How can one small protein satisfy a greasy helix, a cluster of charged side chains and a stretch of exposed backbone all at once? That is the problem posed by this site on a PPOX class F420-dependent oxidoreductase from Actinomycetota, and the candidate is a 78-residue minibinder. However plausible they look, the structures and binding effects described here are computed, not measured.

Target sequence: MITDEKYARLTTYTRSGEAKTLPIWLADLGDGTCGFTTWSGSWKAKRLTNDPRVELQASDTRGHINEGSEPLTGTAIIAYDADFVRVRKAIQAKYGFEVTLIRLLVWLKTLFGGGGPSDCAIIITLQD

Starting binder, the first parent sequence: MSEEEREILRVLAENLPGLKYLMAAIAVFLIEQGDDERTRRELREVLRRYRESGDASELVRFALNMADIFANIYYGNN

This is the structural model for those sequences.
Amino acid sequence: MITDEKYARLTTYTRSGEAKTLPIWLADLGDGTCGFTTWSGSWKAKRLTNDPRVELQASDTRGHINEGSEPLTGTAIIAYDADFVRVRKAIQAKYGFEVTLIRLLVWLKTLFGGGGPSDCAIIITLQD
Amino acid sequence: MSEEEREILRVLAENLPGLKYLMAAIAVFLIEQGDDERTRRELREVLRRYRESGDASELVRFALNMADIFANIYYGNN
Repeated sequence: MITDEKYARLTTYTRSGEAKTLPIWLADLGDGTCGFTTWSGSWKAKRLTNDPRVELQASDTRGHINEGSEPLTGTAIIAYDADFVRVRKAIQAKYGFEVTLIRLLVWLKTLFGGGGPSDCAIIITLQD
Repeated sequence: MSEEEREILRVLAENLPGLKYLMAAIAVFLIEQGDDERTRRELREVLRRYRESGDASELVRFALNMADIFANIYYGNN
């Protein structure tokens, strides 16, 4: 299961069809979907609003594909409020105190004029 | 904590102001505790080059870049 992997490379697409890849955390949501949390103002959120197609593939922290892994295709939605909280809890359960450390990193970045806290979730339904 | 991890943190503390040091230190901790052997190996190679040159700039850049990568997993503008 892709959700048994610690990291995955997410592929999303621009309006012109260009593939954009980035590493993500990924959690099983218990209903046949999977997901992660992010910022609603991010480029990935904008791309998914326009084109919901995604690919997932097991990777290292930097998005380098793990040997022997296969790409999986699916579609994504952007979720807020209760669905965001549900995904955030799933991520917290999977990654434990690492979430706390990364939240601290994010908070420190905002002191230097970076972005804000995570406010939405990407929920992915994979194709068979 | 390994002796090499302590050395990395010491070098970072000597070359970064407090808040930047904290960001870099968290990234090093996440690398050392994580499952990404490739990144951990690269961190050790960067430390080796610091030992040979006495120049901490590559180690500082590596740690801060990894802090950005970890933060972007959770928040990411990309």

Problem 1. Does R38T reduce the binder's predicted affinity for the target?

Solution. Yes, it reduces it. Arg38, in the binder's third helix, forms a salt bridge with target Asp60. Threonine cannot be placed with confidence, but it is short and neutral, so loss of that charge pair is the likely cost. Arg38 stays.

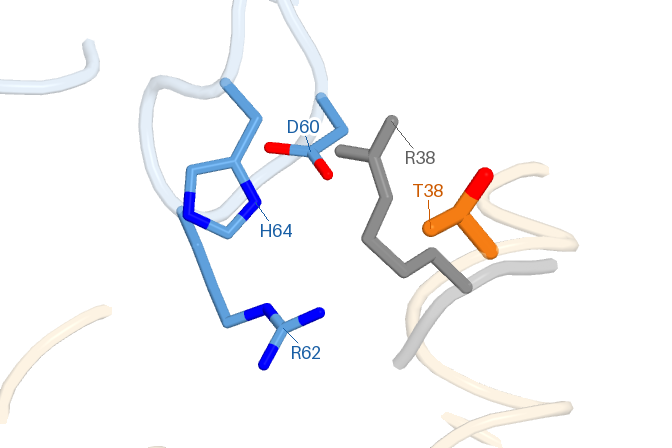
R38T near target Asp60, Arg62 and His64, with the old side chain gray, the new one orange and target residues blue. Dashes in these pictures mark polar contacts in a single prediction; only those that persist from model to model count as bonds in the text.

Problem 2. Does the F70M mutant retain less predicted affinity than the parent sequence?

Solution. No, it retains about the same. In the binder's fourth helix, methionine lies against target Thr61 and Ile102 just as phenylalanine does, suggesting that either hydrophobic shape serves. The change is not kept.

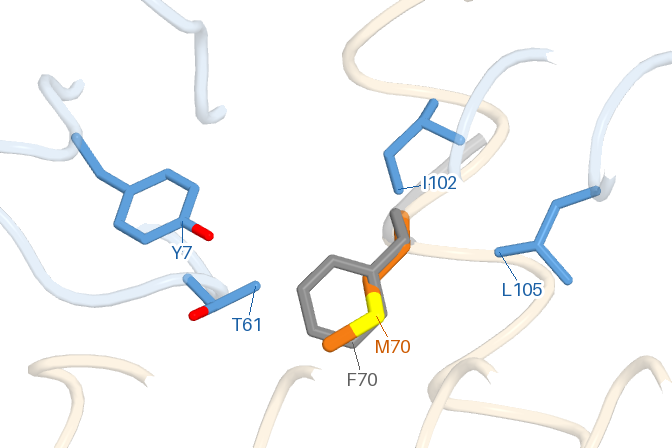
F70M beside target Tyr7, Thr61, Ile102 and Leu105.

Problem 3. Does A71F weaken or strengthen modelled binding?

Solution. Neither; it holds steady. Binder Ala71 touches target Lys109, and phenylalanine also reaches Val106 and Gly115. Other contacts come and go, including the loss of binder Leu22 against target Leu108, which may offset the gains. Ala71 stays.

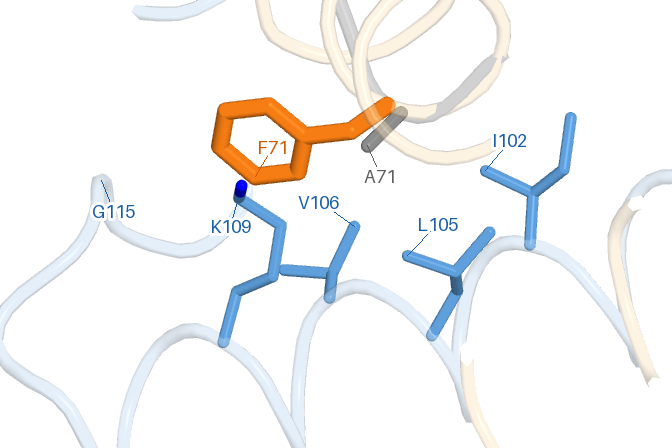
A71F with target Val106, Lys109 and Gly115.

Problem 4. Does I73M give better predicted affinity than the parent sequence has?

Solution. Yes, better affinity. Binder Ile73, late in the fourth helix, sits among target Tyr7, Pro23, Ile24 and Trp25. Methionine trades the Ile24 contact for Thr61, and its flexible, unbranched chain may fit this largely nonpolar recess more easily. I73M joins the parent sequence.

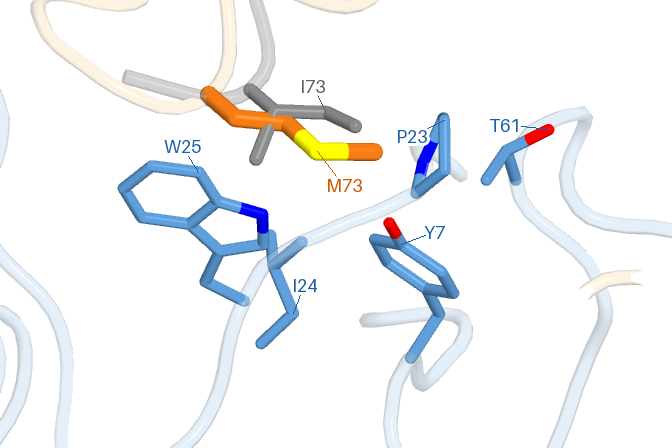
I73M among target Tyr7, Pro23, Ile24, Trp25 and Thr61.

Problem 5. Is N77H expected to reduce affinity?

Solution. No, it leaves it about as is. In the binder's tail, both residues rest on target Trp39 and make a backbone hydrogen bond with Trp43, so histidine appears to add nothing. Asn77 stays.

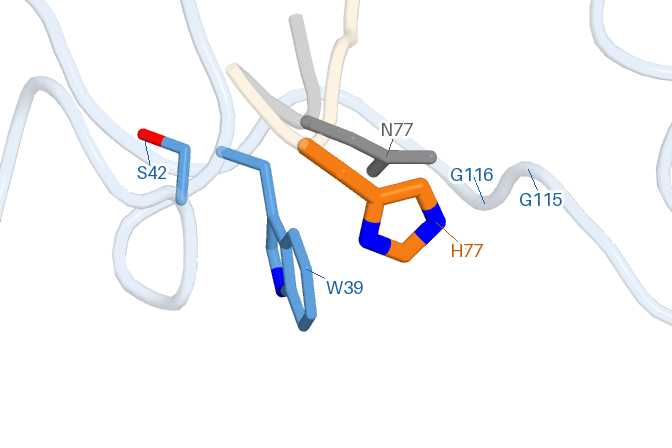
N77H near target Trp39, Ser42, Gly115 and Gly116.

Problem 6. Does the L22A/I26S mutant retain less computed affinity than the parent sequence?

Solution. Yes, it retains less. From the binder's second helix, Leu22 covers target Leu108, while Ile26 meets target Leu101, Leu104 and Leu105. Alanine only grazes its partner, and serine loses Leu104. Small or polar groups probably bury this leucine-rich face poorly, though neither change is tested alone. Both are dropped.

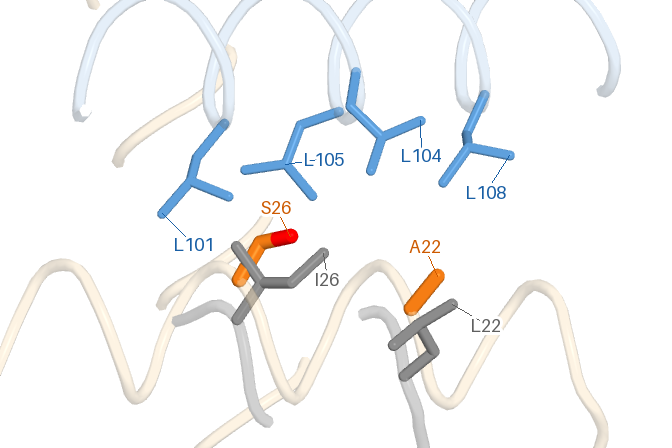
L22A/I26S facing target Leu101, Leu104, Leu105 and Leu108.

Problem 7. Does R38E/M66I weaken or strengthen predicted binding?

Solution. It weakens it. Binder Glu38 gives up the salt bridge and hardly reaches target Asp60 or Arg62, whereas binder Ile66 keeps methionine's contact with Arg62. Charge reversal near an aspartate is the likelier cause, but the two effects cannot be separated. Neither change is kept.

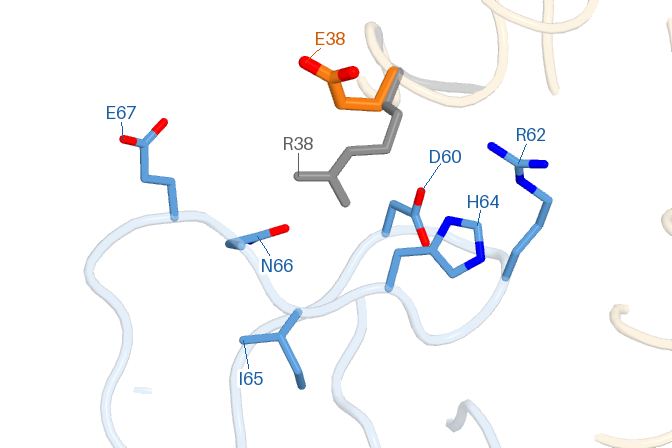
R38E near target Asp60, Arg62 and His64.

Problem 8. Does G34R/Y75E give better modelled affinity than the parent sequence has?

Solution. No, poorer affinity. In a binder loop, Gly34 merely brushes target Lys6, while arginine gains a hydrogen bond to target Tyr7 and a salt bridge with Glu98. In the binder's tail, Glu75 keeps tyrosine's backbone bonds to target Thr38 and Trp39 but loses contact with Lys109. Placing a charge against target Val106 may cost more than the new bonds repay, although either change could be responsible. Both are dropped.

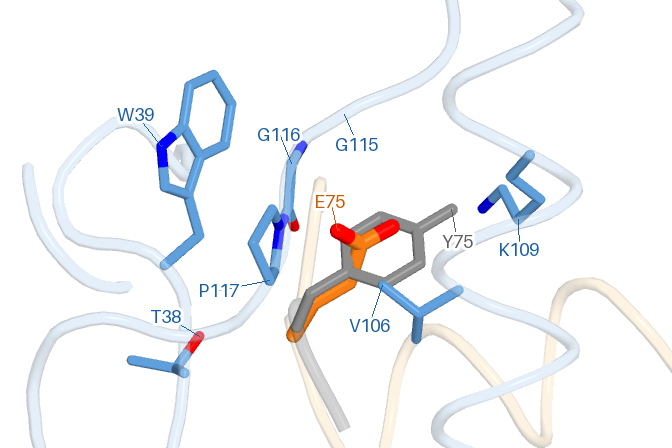
Y75E with target Thr38, Trp39, Val106, Lys109 and Gly116.

Problem 9. Does M66A/F70Y reduce predicted affinity?

Solution. Yes, it reduces it. Binder Met66 leans on target Arg62, but alanine finds no lasting contact. Binder Tyr70 preserves the ring's contacts with target Thr61 and Ile102, so suspicion falls on the missing methionine, without proof. The parent sequence stands.

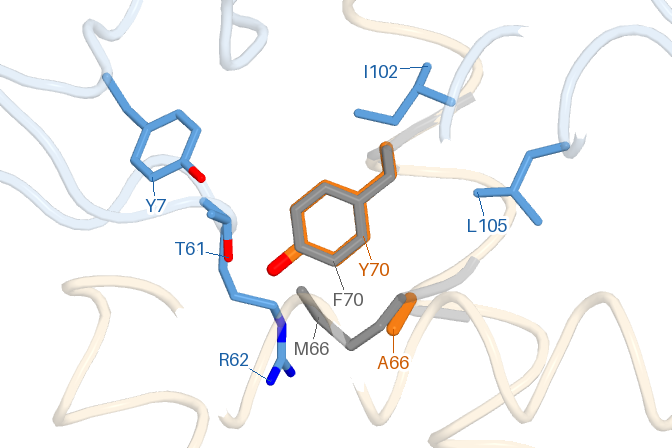
M66A/F70Y beside target Thr61, Arg62 and Ile102.

Problem 10. Does the R38K mutant retain less predicted affinity than the parent sequence?

Solution. Yes, it retains less. Lysine keeps the salt bridge to target Asp60 but lacks the contact that arginine now makes with target His64. Positive charge alone seems insufficient, and arginine's broad, flat guanidinium group may be what serves both partners. Arg38 stays.

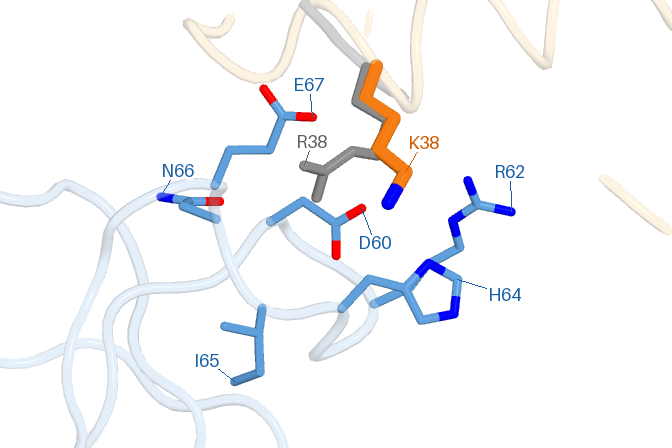
R38K near target Asp60, Arg62 and His64.

Problem 11. Does N65E/F70Y weaken or strengthen computed binding?

Solution. It strengthens it. Binder position 65, in the fourth helix, has no stable target contact before or after, and the ring at 70 still meets target Thr61 and Ile102. Elsewhere, binder Asp35 gains a salt bridge with target Lys6, while binder Thr39 loses a hydrogen bond to target Arg62. These contacts do not clearly explain the gain, and neither change can claim it alone. Both enter the parent sequence.

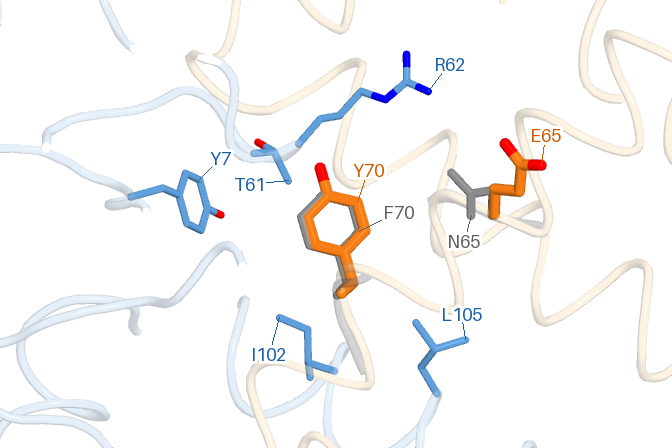
N65E/F70Y with target Tyr7, Thr61, Arg62 and Ile102.

Problem 12. Does F29L give better predicted affinity than the parent sequence has?

Solution. No, about equal affinity. Either side chain reaches target Leu101 from the binder's second helix, so this contact apparently needs no aromatic ring. Phe29 stays.

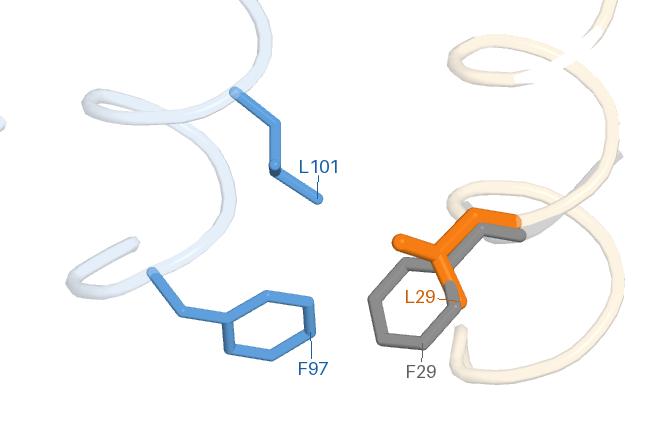
F29L beside target Phe97 and Leu101.

Problem 13. Does I69T/Y75F reduce modelled affinity?

Solution. Yes, sharply. Binder Thr69 touches target Thr61 as isoleucine does, though it offers less nonpolar surface. Binder Phe75 keeps its backbone bonds but loses tyrosine's hydrogen bond to target Gly115 and its packing against Trp39. Either change may contribute to the large drop, and neither is kept.

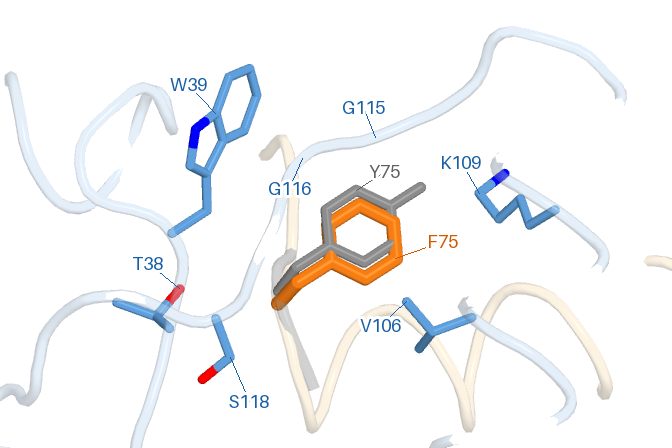
Y75F with target Trp39, Val106, Lys109 and Gly115.

Problem 14. Is the Y75H mutant expected to retain less affinity than the parent sequence?

Solution. Yes, it retains less. Histidine bonds to the backbone of target Gly116 in place of Gly115 and touches Ser118, but gives up the Lys109 contact and the backbone bonds to Thr38 and Trp39. The new contacts seem too little compensation, and the change is dropped.

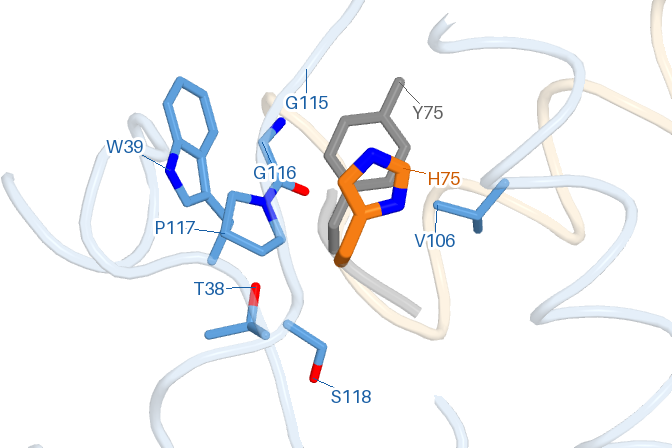
Y75H with target Thr38, Trp39, Gly116 and Ser118.

Problem 15. Does E65D weaken or strengthen predicted binding?

Solution. It weakens it. Neither acid makes a lasting contact with the target, so direct contacts offer no explanation. Aspartate favors helices less than glutamate does and may unsettle the binder's fourth helix. Glu65 stays.

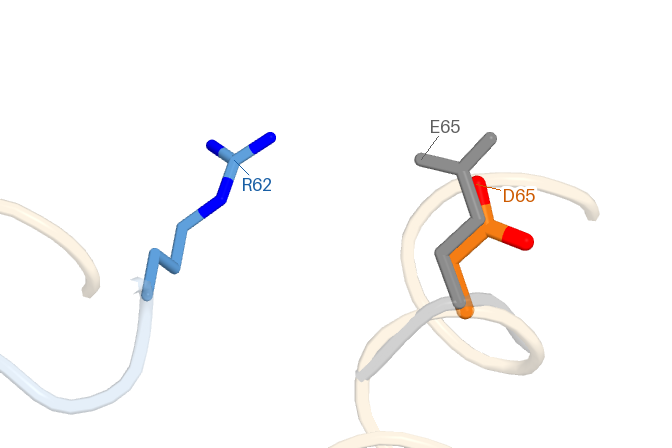
E65D shown with target Arg62.

Problem 16. Does N77L give better computed affinity than the parent sequence has?

Solution. No, far poorer affinity. Leucine touches target Gly115 and abandons both the Trp39 contact and the backbone bond with Trp43. Asparagine and histidine each preserve these, which suggests that a polar side chain here helps position the binder's tail. Asn77 stays.

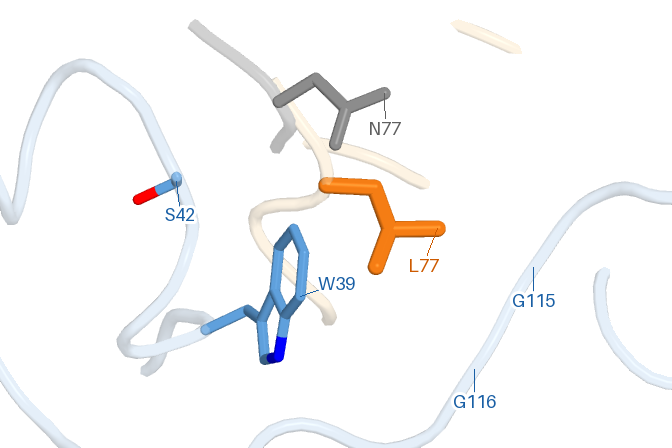
N77L near target Trp39, Ser42, Gly115 and Gly116.

Problem 17. Does Y75S reduce predicted affinity?

Solution. No, it raises it greatly. Serine surrenders tyrosine's bonds to target Thr38, Trp39 and Gly115, but hydrogen-bonds to the backbone of Gly116, Pro117 and Ser118. Nearby, binder Tyr74 gains a backbone bond to target Ser118, and binder Asn72 bonds to target Lys109. A small hydroxyl-bearing side chain can probably nestle into this target loop in a way that tyrosine, phenylalanine, histidine and glutamate cannot. Y75S is kept.

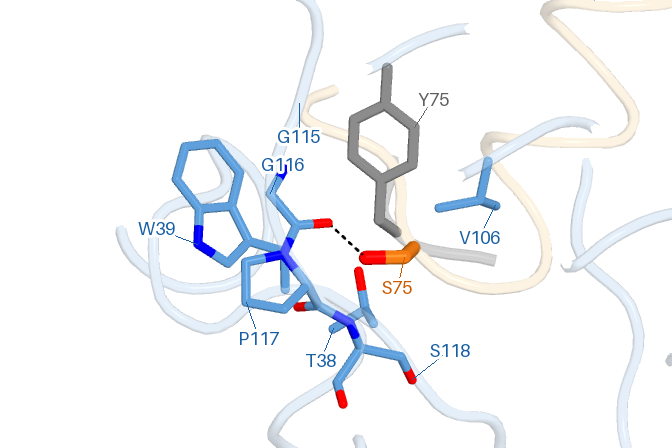
Y75S with target Val106, Gly116, Pro117 and Ser118.

The best design overall carries N65E/F70Y/I73M/Y75S and is predicted, with a confidently modelled interface, to bind far better than the starting binder.

Final sequence: MSEEEREILRVLAENLPGLKYLMAAIAVFLIEQGDDERTRRELREVLRRYRESGDASELVRFALEMADIYANMYSGNN

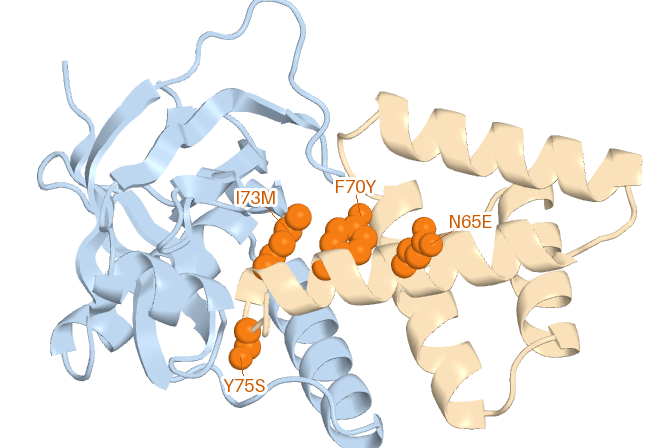
The whole final complex, with the target pale blue, the binder pale orange and the side chains that differ from the start as orange spheres.

Against the target's helix from Leu101 to Phe112, the predictions favor substantial hydrophobic side chains, supplied by binder Leu19, Leu22, Met23, Ile26 and Leu30. Binder position 29 accepts leucine or phenylalanine, but shrinking 22 and 26 together is disfavored.

Around target Asp60, Thr61 and Arg62, they favor arginine at binder position 38 over lysine or threonine, and probably methionine at 66. Binder Glu65 and Tyr70 are favored as a pair, with aspartate at 65 best avoided. Methionine at binder position 73 suits the recess by target Tyr7 and Trp25, while extra bulk at 71 brings no predicted benefit.

In the binder's tail, the predictions favor hydrogen bonds to the target's backbone: serine at 75 in preference to a bulky ring, and asparagine or histidine at 77, where leucine is the side chain to avoid.